The starting design is a nanobody modelled against a Roadblock/LAMTOR2 domain-containing protein from Eutreptiella gymnastica. It sits across a mostly helical surface and reaches over to a strand at the target's N-terminus.

Target sequence: MTTVEFSFDDFFNELLKRHRGLEAIVITDANGIICIKAVAQHVTELPNIKQMTATMTLATEQAAKLRMGNSKSILLCYNSHNVLQYSDAPLMVTLVGDNKDGTGNSGMLYTIMGLMQSSQIMDELKAKIQHETDMDDTFLA

Starting nanobody: QVQLVESGGGLVQAGGSLRLSCAASGFTFSRLDMYWYRQAPGKEREWVAAIYYKGNVTEYADSVKGRFTISRDNAKNTVYLQMNSLKPEDTAVYYCYVIKGGEYWGQGTQVTVSA

Co-folded model of the target and the binder:
């Protein structure tokens, strides 16, 4: 029987290893604070993660002005990267894919979105974040 | 206590099929993701397949995609791996794996595929 303690970082790093075109997984709370930052080992440079996630969140807010309801996701396609952000309330998830050889294409990113939305791990991460928030509120009352 | 017990391994000729089972005890796994890994002699343990608990979404390593099928029976607390069109390269000890507060591995079941 194993006794190795579970690590969220290890889980997301394994997910990166399984999917060659997936370069990064970034998960933030409702306030934009990074909860998970996983970057594939072969990736040496990425855009400023904080600015990227904030920009995607702003884009989501602006998209609401189209009066078509809340957006489910926003995908930005660049020459070298694809960036997908979606809400898994109260978390925001940003996925970065390599666009140089097509392995990190939009289809792969939406497949990863579906896998993550189906996993127990997201439920556990939400619970951990809520517990930490409740402890902080108790001390700040 | 959590226990995972694999069964169904054996010797089979290339092109043949086997069905592995992993029975879980000490927890209800209907809300857990379930995984199969394998380890060939002299190699690192590698991921084979996953079944995620919401909607039973499945995922496979490229080397087995189209040949292996993962499934689960929540009433029996059991996950299965149907292995078709087996190749000598599939020879390994197969392990089931879950995450529940920690990492849990079964003892493994040997699969040997002869040419």
């Amino acid at each position: 029987m194993t006794t190795v303690e579970f690590s969220f970082d290890d889980f997301f790093n394994e997910l990166l290893k399984r999917h060659r075109g997936l370069e990064a997984i970034v998960i933030t709370d409702a306030n934009g604070i990074i909860c998970i930052k996983a970057v594939a080992q072969h990736v040496t440079e990425l855009p400023n993660i904080k600015q990227m996630t904030a920009t995607m969140t702003l884009a989501t807010e602006q998209a609401a002005k189209l009066r078509m309801g809340n957006s489910k996701s926003i995908l930005l396609c660049y020459n070298s990267h694809n960036v997908l952000q979606y809400s898994d309330a109260p978390l925001m998830v940003t996925l970065v894919g390599d666009n140089k050889d097509g392995t990190g294409n939009s289809g792969m990113l939406y497949t990863i979105m579906g896998l993550m939305q189906s996993s127990q791990i997201m439920d556990e991460l939400k619970a951990k974040i809520q517990h930490e928030t409740d402890m902080d509120d108790t001390f700040l009352a | 206590q959590v226990q995972l017990v694999e069964s169904g391994g054996g010797l089979v000729q290339a092109g043949g099929s086997l069905r592995l089972s992993c029975a879980a005890s000490g927890f209800t796994f209907s809300r857990l993701d379930m995984y199969w890994y394998r380890q060939a002699p002299g190699k690192e343990r590698e991921w084979v397949a996953a079944i995620y608990y919401k909607g039973n979404v499945t995922e496979y390593a490229d080397s087995v995609k189209g040949r292996f099928t993962i499934s689960r029976d929540n009433a029996k607390n059991t996950v299965y791996l149907q292995m078709n069109s087996l190749k000598p390269e599939d020879t390994a000890v197969y392990y089931c794996y879950v995450i529940k507060g920690g990492e849990y591995w079964g003892q493994g079941t040997q699969v040997t595929v002869s040419a």

Numbering runs sequentially along each chain and follows no antibody scheme. The binder's CDR1 lies against target Ser119 and Gln120, while CDR2 covers Leu115 through Asp123 and also reaches Arg18 and His19. CDR3 meets target Val4, Phe6, Gln120 and Ile121, and the framework touches Met1 and Arg18. All the structures and outcomes here are computed from models of the interface, not measured. Each trial mutates the binder and is compared with the parent sequence, the best design up to that point.

What happens with Leu32Glu in CDR1? It is predicted to destabilize the complex. The leucine rests against target Gln120, whereas the glutamate brings a negative charge close to target Glu124, and repulsion is a likely cause. Despite some new packing elsewhere, binder Tyr52 loses its hydrogen bond to target Arg18, and binder Tyr53 and Lys54 lose their polar links to target Asp123. Leu32 stays.

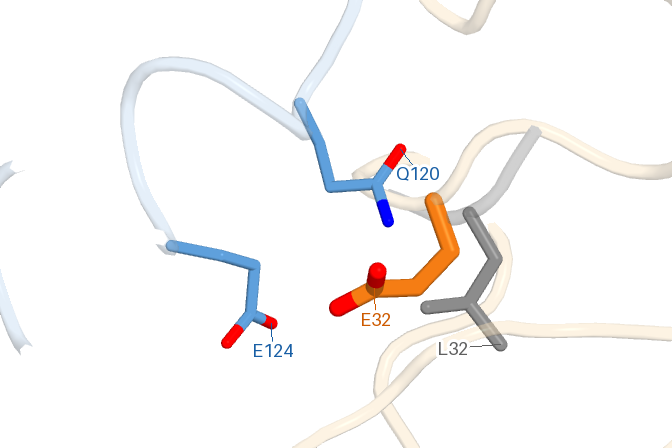
Leu32Glu is shown near target Gln120 and Glu124, with the old side chain gray, the new one orange and the target's residues blue. Dashes in these pictures mark polar contacts in a single prediction; the description keeps to bonds found in a majority of the models.

How does Val57Pro in CDR2 fare? It comes out ahead in the prediction. Valine touches target Ser118, and proline keeps that contact while also reaching Leu115. Binder Tyr53 settles against Ser118 too, although Lys54 gives up its salt bridge to target Asp123. The proline ring plausibly fits the nonpolar leucine well and may stiffen the loop. Pro57 enters the parent sequence.

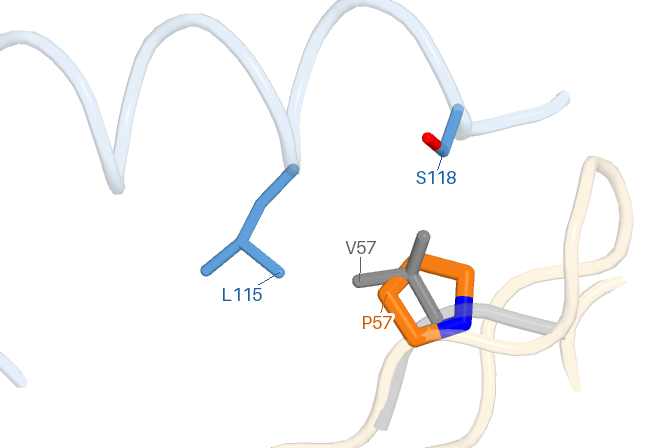
Val57Pro is shown with target Leu115 and Ser118.

What if Lys54Glu in CDR2 is paired with Ile99Thr in CDR3? The pair is predicted to impair binding severely. The variant cannot be placed reliably, so only the old contacts can guide us. Lys54 hydrogen bonds through its backbone to target Ser118, and Ile99 lies against Phe6 and Ile121. An acid near target Asp123, or a polar group on that hydrophobic patch, could each be costly. Neither mutation is kept.

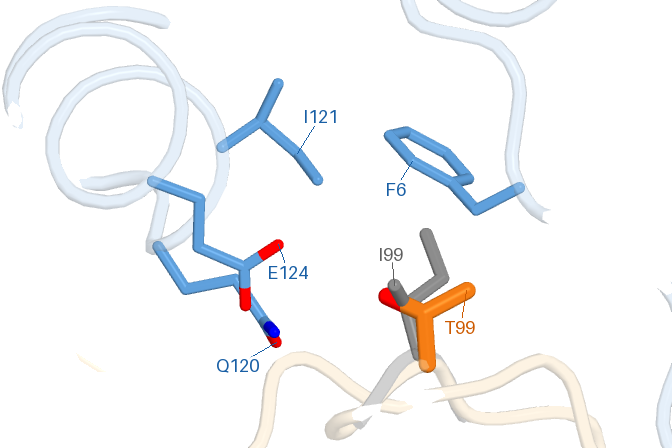
Ile99Thr is shown with target Phe6, Gln120, Ile121 and Glu124, with the variant laid onto the earlier design's pose.

What does Asp33Pro do in CDR1? It comes out far behind in the prediction. Asp33 nestles against target Ser119 and Gln120, hydrogen bonding to both and using its own backbone as well as its side chain. Proline has neither a carboxylate nor a backbone NH, so it probably cannot sustain this network. The nanobody adopts a different pose, with Pro33 against target Phe6, and the mutation is dropped.

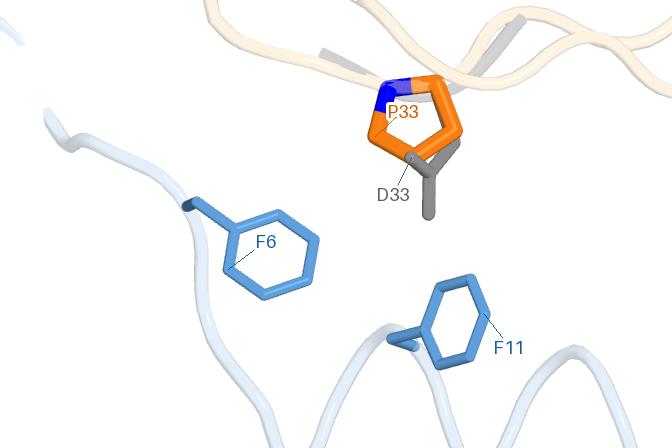
Asp33Pro is shown with target Phe6 and Phe11, with the old binder laid onto the new pose.

And Gly102Lys together with Glu103Lys in CDR3? This combination is predicted to boost binding. Lys103 keeps the glutamate's backbone pairing with target Val4 and its contact with Val4 and Phe6, then adds a salt bridge to Asp10. Lys102, like the glycine before it, only grazes the target, and binder Tyr52 gains contact with target Phe11. The new charge pair is an attractive explanation, but this trial alone cannot divide the credit. Both lysines join the parent sequence.

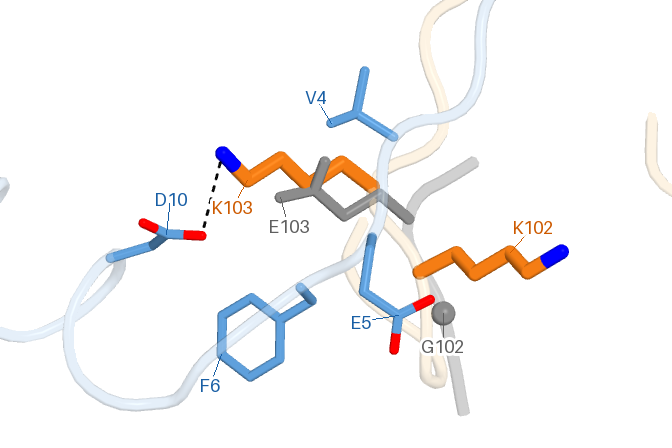
Glu103Lys and Gly102Lys are shown with target Val4, Glu5, Phe6 and Asp10.

Where do Leu32Ser and Ile99Trp lead? Together they are predicted to diminish binding. Serine retains little of the leucine's contact with target Gln120. Tryptophan spreads over target Ser7, Phe8, Phe11, Ile121 and Glu124 and hydrogen bonds to the Ser7 backbone, but it leaves Phe6. Meanwhile binder Lys103 loses its hold on target Val4 and Asp10. The large ring may push CDR3 out of place, though the serine could share the blame. The parent sequence stands.

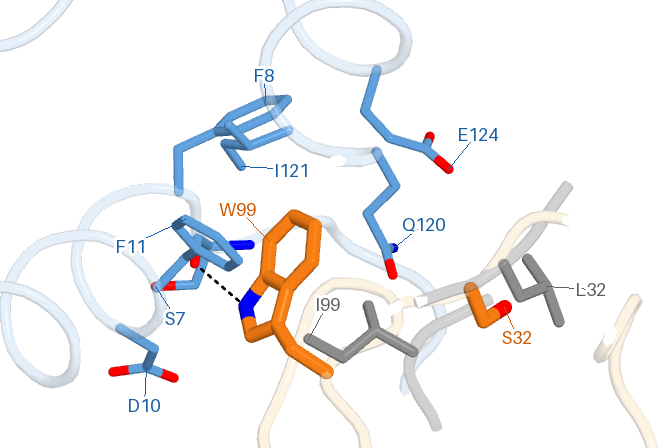
Ile99Trp and Leu32Ser are shown with target Ser7, Phe8, Asp10, Phe11, Gln120, Ile121 and Glu124.

What about Ile99Val on its own? The prediction is essentially unchanged. Valine, one carbon shorter, no longer reaches target Ile121, but it keeps the contact with Phe6 and the backbone hydrogen bond to Gln120. A compact, branched hydrophobic residue seems to be enough here. With nothing gained, Ile99 remains.

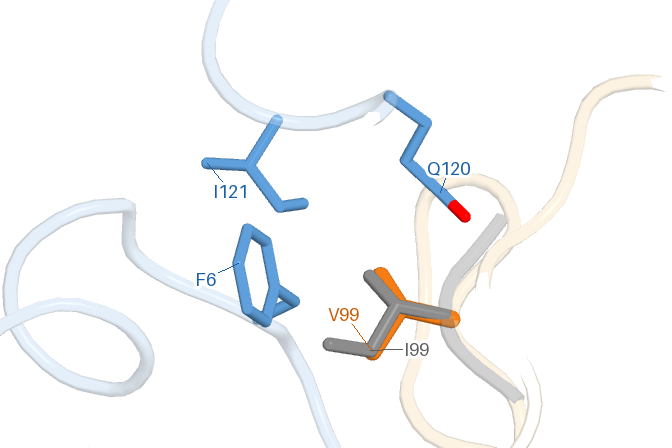
Ile99Val is shown with target Phe6, Gln120 and Ile121.

How does the complex respond to Leu32His? Its predicted stability stays about level. Histidine leans on target Gln120 just as leucine does. It is polar but usually uncharged, which suggests that glutamate's trouble at this position came from its negative charge more than from its polarity. Leu32 is retained.

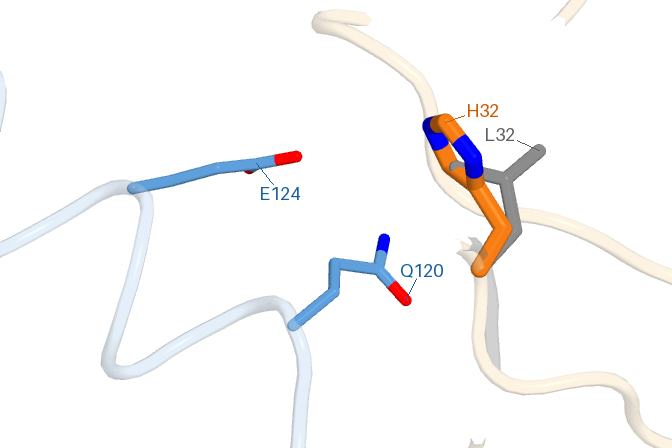
Leu32His is shown with target Gln120 and Glu124.

What comes of combining Arg31Lys in CDR1 with Ile99Val? The variant comes out even with the parent sequence in the prediction. Arg31 only brushes target Gln120 and Asp123, and lysine keeps the positive charge and the faint contact with Gln120. Val99 again holds target Phe6 and Gln120 while letting go of Ile121. Neither mutation is carried forward.

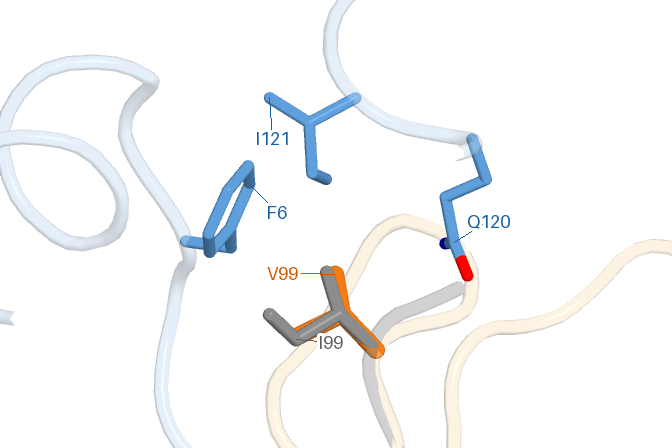
Ile99Val, from the variant that also carries Arg31Lys, is shown with target Phe6, Gln120 and Ile121.

What is the effect of Lys102Phe in CDR3? Predicted binding hardly moves. Where lysine skims the target's N-terminal strand, phenylalanine lies against Thr3, Val4 and Glu5, and binder Gly101 gains a backbone hydrogen bond to target Phe6. However, binder Tyr104 loses its contact with target Thr3. The gains and the loss may cancel, and Lys102 stays.

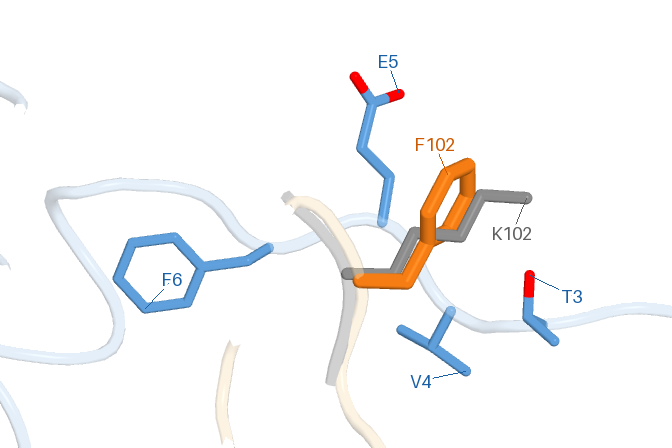
Lys102Phe is shown with target Thr3, Val4, Glu5 and Phe6.

Suppose Lys54Tyr and Ile99Tyr are made together: what then? They are predicted to destabilize the complex greatly. Tyr54 keeps the backbone pairing with target Ser118 but lacks a further hydrogen bond that Lys54 makes there, and binder Tyr53 loses packing with target Asp123. Tyr99 trades target Phe6 for Ser7, Phe8 and Glu124, and binder Lys103 comes away from target Val4. This echoes the tryptophan variant and suggests that bulk at position 99 disturbs CDR3, although neither ring is tested alone. Both mutations are discarded.

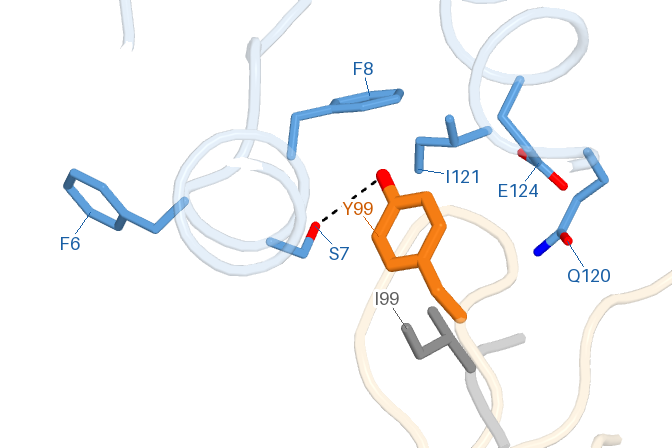
Ile99Tyr is shown with target Phe6, Ser7, Phe8, Gln120, Ile121 and Glu124.

What do Arg31Lys and Lys102Gly do as a pair? They leave predicted binding much as it was. Lys31 stays at the fringe of target Gln120, and glycine, like Lys102, makes only glancing contact with target Val4 and Phe6. Since the original glycine can return at no evident cost, the earlier gain from the lysine pair probably belongs to Glu103Lys. The parent sequence is unchanged.

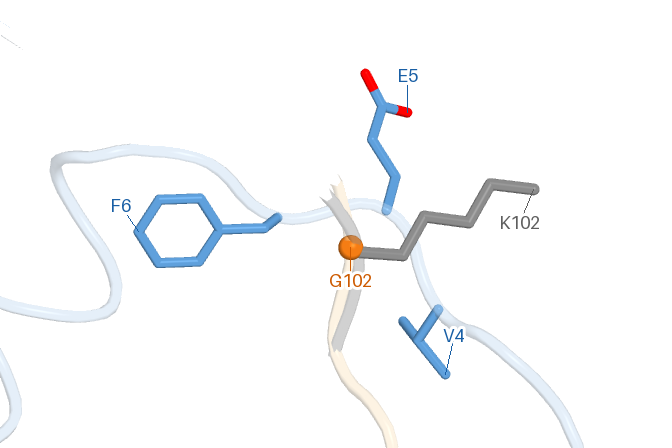
Lys102Gly is shown with target Val4, Glu5 and Phe6.

How does Asp33Leu turn out? It is predicted to diminish binding sharply, and the model finds no dependable placement for the nanobody. Leucine resembles aspartate in shape and, unlike proline, keeps the backbone NH, but its side chain cannot hydrogen bond to target Ser119 or Gln120. That points to the carboxylate itself as important. Asp33 stays.

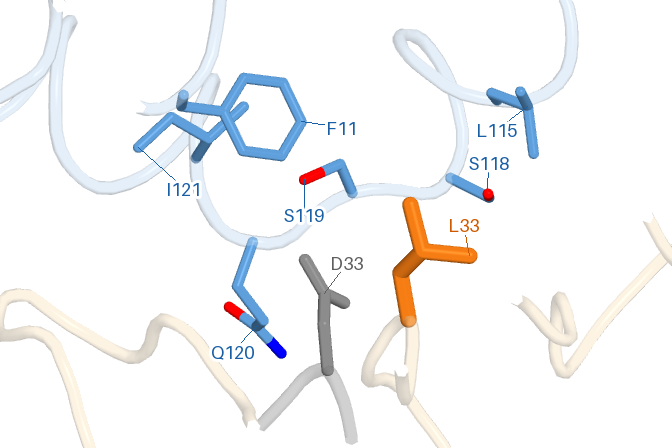
Asp33Leu is shown with target Phe11, Leu115, Ser118, Ser119, Gln120 and Ile121.

And Asp33His combined with Tyr35Ala in CDR1? This variant falls far behind in the prediction, with its position on the target uncertain. Tyr35 has only marginal contact with target Phe11 and Arg18, whereas Asp33 is closely tied to Ser119 and Gln120. Histidine can hydrogen bond, but its larger ring may not match the aspartate's geometry. The other results at position 33 make it the likelier cause, though losing the tyrosine may matter too. Neither mutation is adopted.

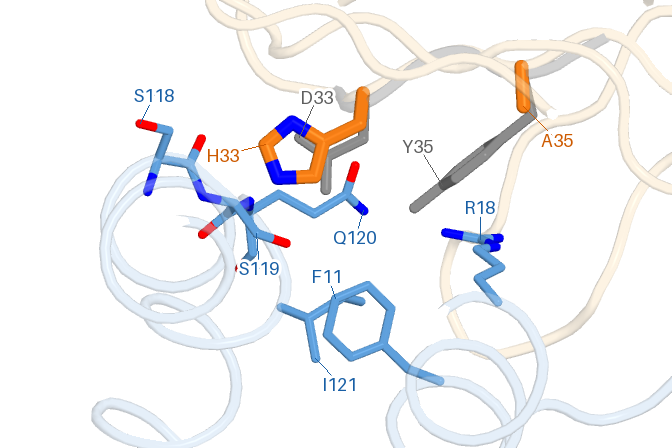
Asp33His and Tyr35Ala are shown with target Phe11, Arg18, Ser118, Ser119, Gln120 and Ile121, with the variant laid onto the earlier design's pose.

What follows from Tyr52His in CDR2 with Lys103Leu in CDR3? A large destabilization of the complex is predicted, and no trustworthy arrangement emerges. Tyr52 covers target Phe11, Leu115, Ser118 and Ser119 and hydrogen bonds to Arg18, a span that the shorter histidine may not manage. Leucine, being uncharged, cannot replace the salt bridge from Lys103 to target Asp10. Either loss could matter, and the parent sequence keeps both residues.

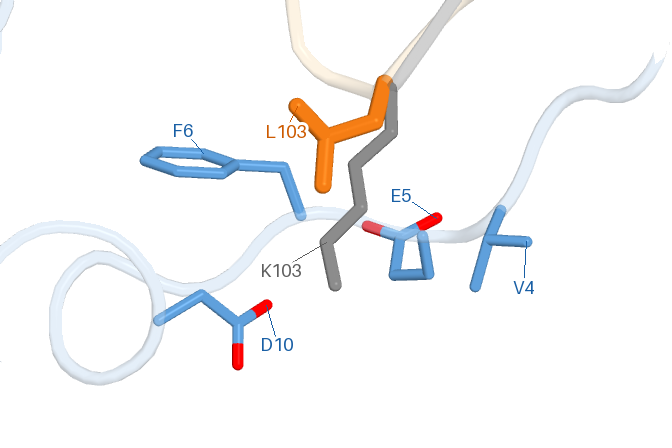
Lys103Leu is shown with target Val4, Glu5, Phe6 and Asp10, with the variant laid onto the earlier design's pose.

What does Arg31Lys do by itself? It makes no appreciable difference to the prediction. The faint contact with target Asp123 disappears and the one with Gln120 persists, as suits a conservative swap at the rim of the interface. Arg31 remains.

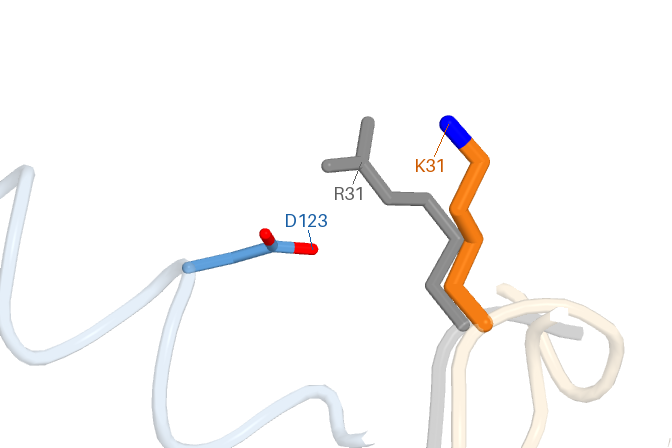
Arg31Lys is shown with target Asp123.

How does Tyr53Trp fare in CDR2? It is predicted to impair binding heavily, leaving the nanobody without a well-defined position. Tyr53 pairs its backbone with target Ser118, lies along Ser118, Ser119, Gln120 and Asp123, and hydrogen bonds to Asp123. Tryptophan is wider and lacks the hydroxyl, so being aromatic is apparently not sufficient. Tyr53 is kept.

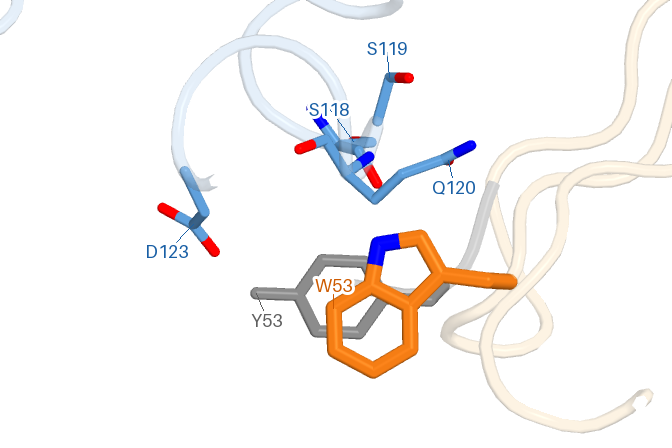
Tyr53Trp is shown with target Ser118, Ser119, Gln120 and Asp123.

The best design overall carries Val57Pro, Gly102Lys and Glu103Lys. It is predicted to improve binding over the starting nanobody, and its interface is modelled with confidence.

Final nanobody: QVQLVESGGGLVQAGGSLRLSCAASGFTFSRLDMYWYRQAPGKEREWVAAIYYKGNPTEYADSVKGRFTISRDNAKNTVYLQMNSLKPEDTAVYYCYVIKGKKYWGQGTQVTVSA

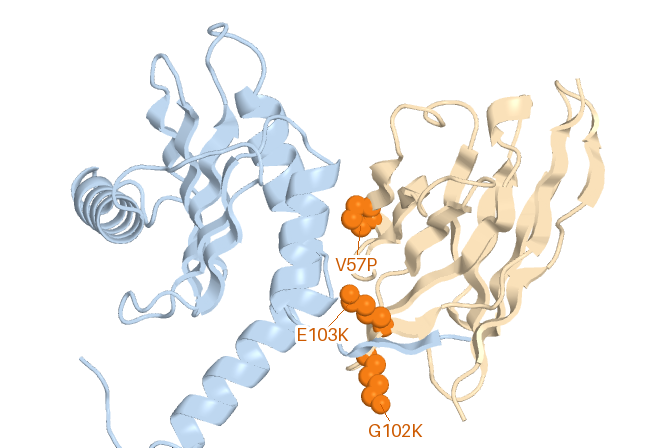
The whole final complex is shown with the target pale blue, the binder pale orange and the side chains that differ from the start as orange spheres.

So what does this target want from a binder? The predictions favor a precise polar fit along target Ser118 to Asp123, with binder Asp33 hydrogen bonding to Ser119 and Gln120 and binder Tyr53 reaching Asp123. Beside these, they favor proline at binder position 57 against target Leu115. The best model also keeps Tyr52 spanning target Phe11, Leu115 and Arg18, and Lys54 on target Ser118, though neither is tested alone. In CDR3, the predictions favor isoleucine or valine at position 99 against target Phe6, and a lysine at 103 that pairs its backbone with target Val4 and its charge with Asp10.

Binder positions 31 and 102 tolerate the substitutions tried, and position 32 accepts leucine or histidine. The predictions argue against an acid at 32 near target Glu124, against replacing Asp33 or enlarging Tyr53, and, less certainly, against large aromatic rings at 99, whose extra contacts come with a loss of the binder's grip on the target's N-terminal strand.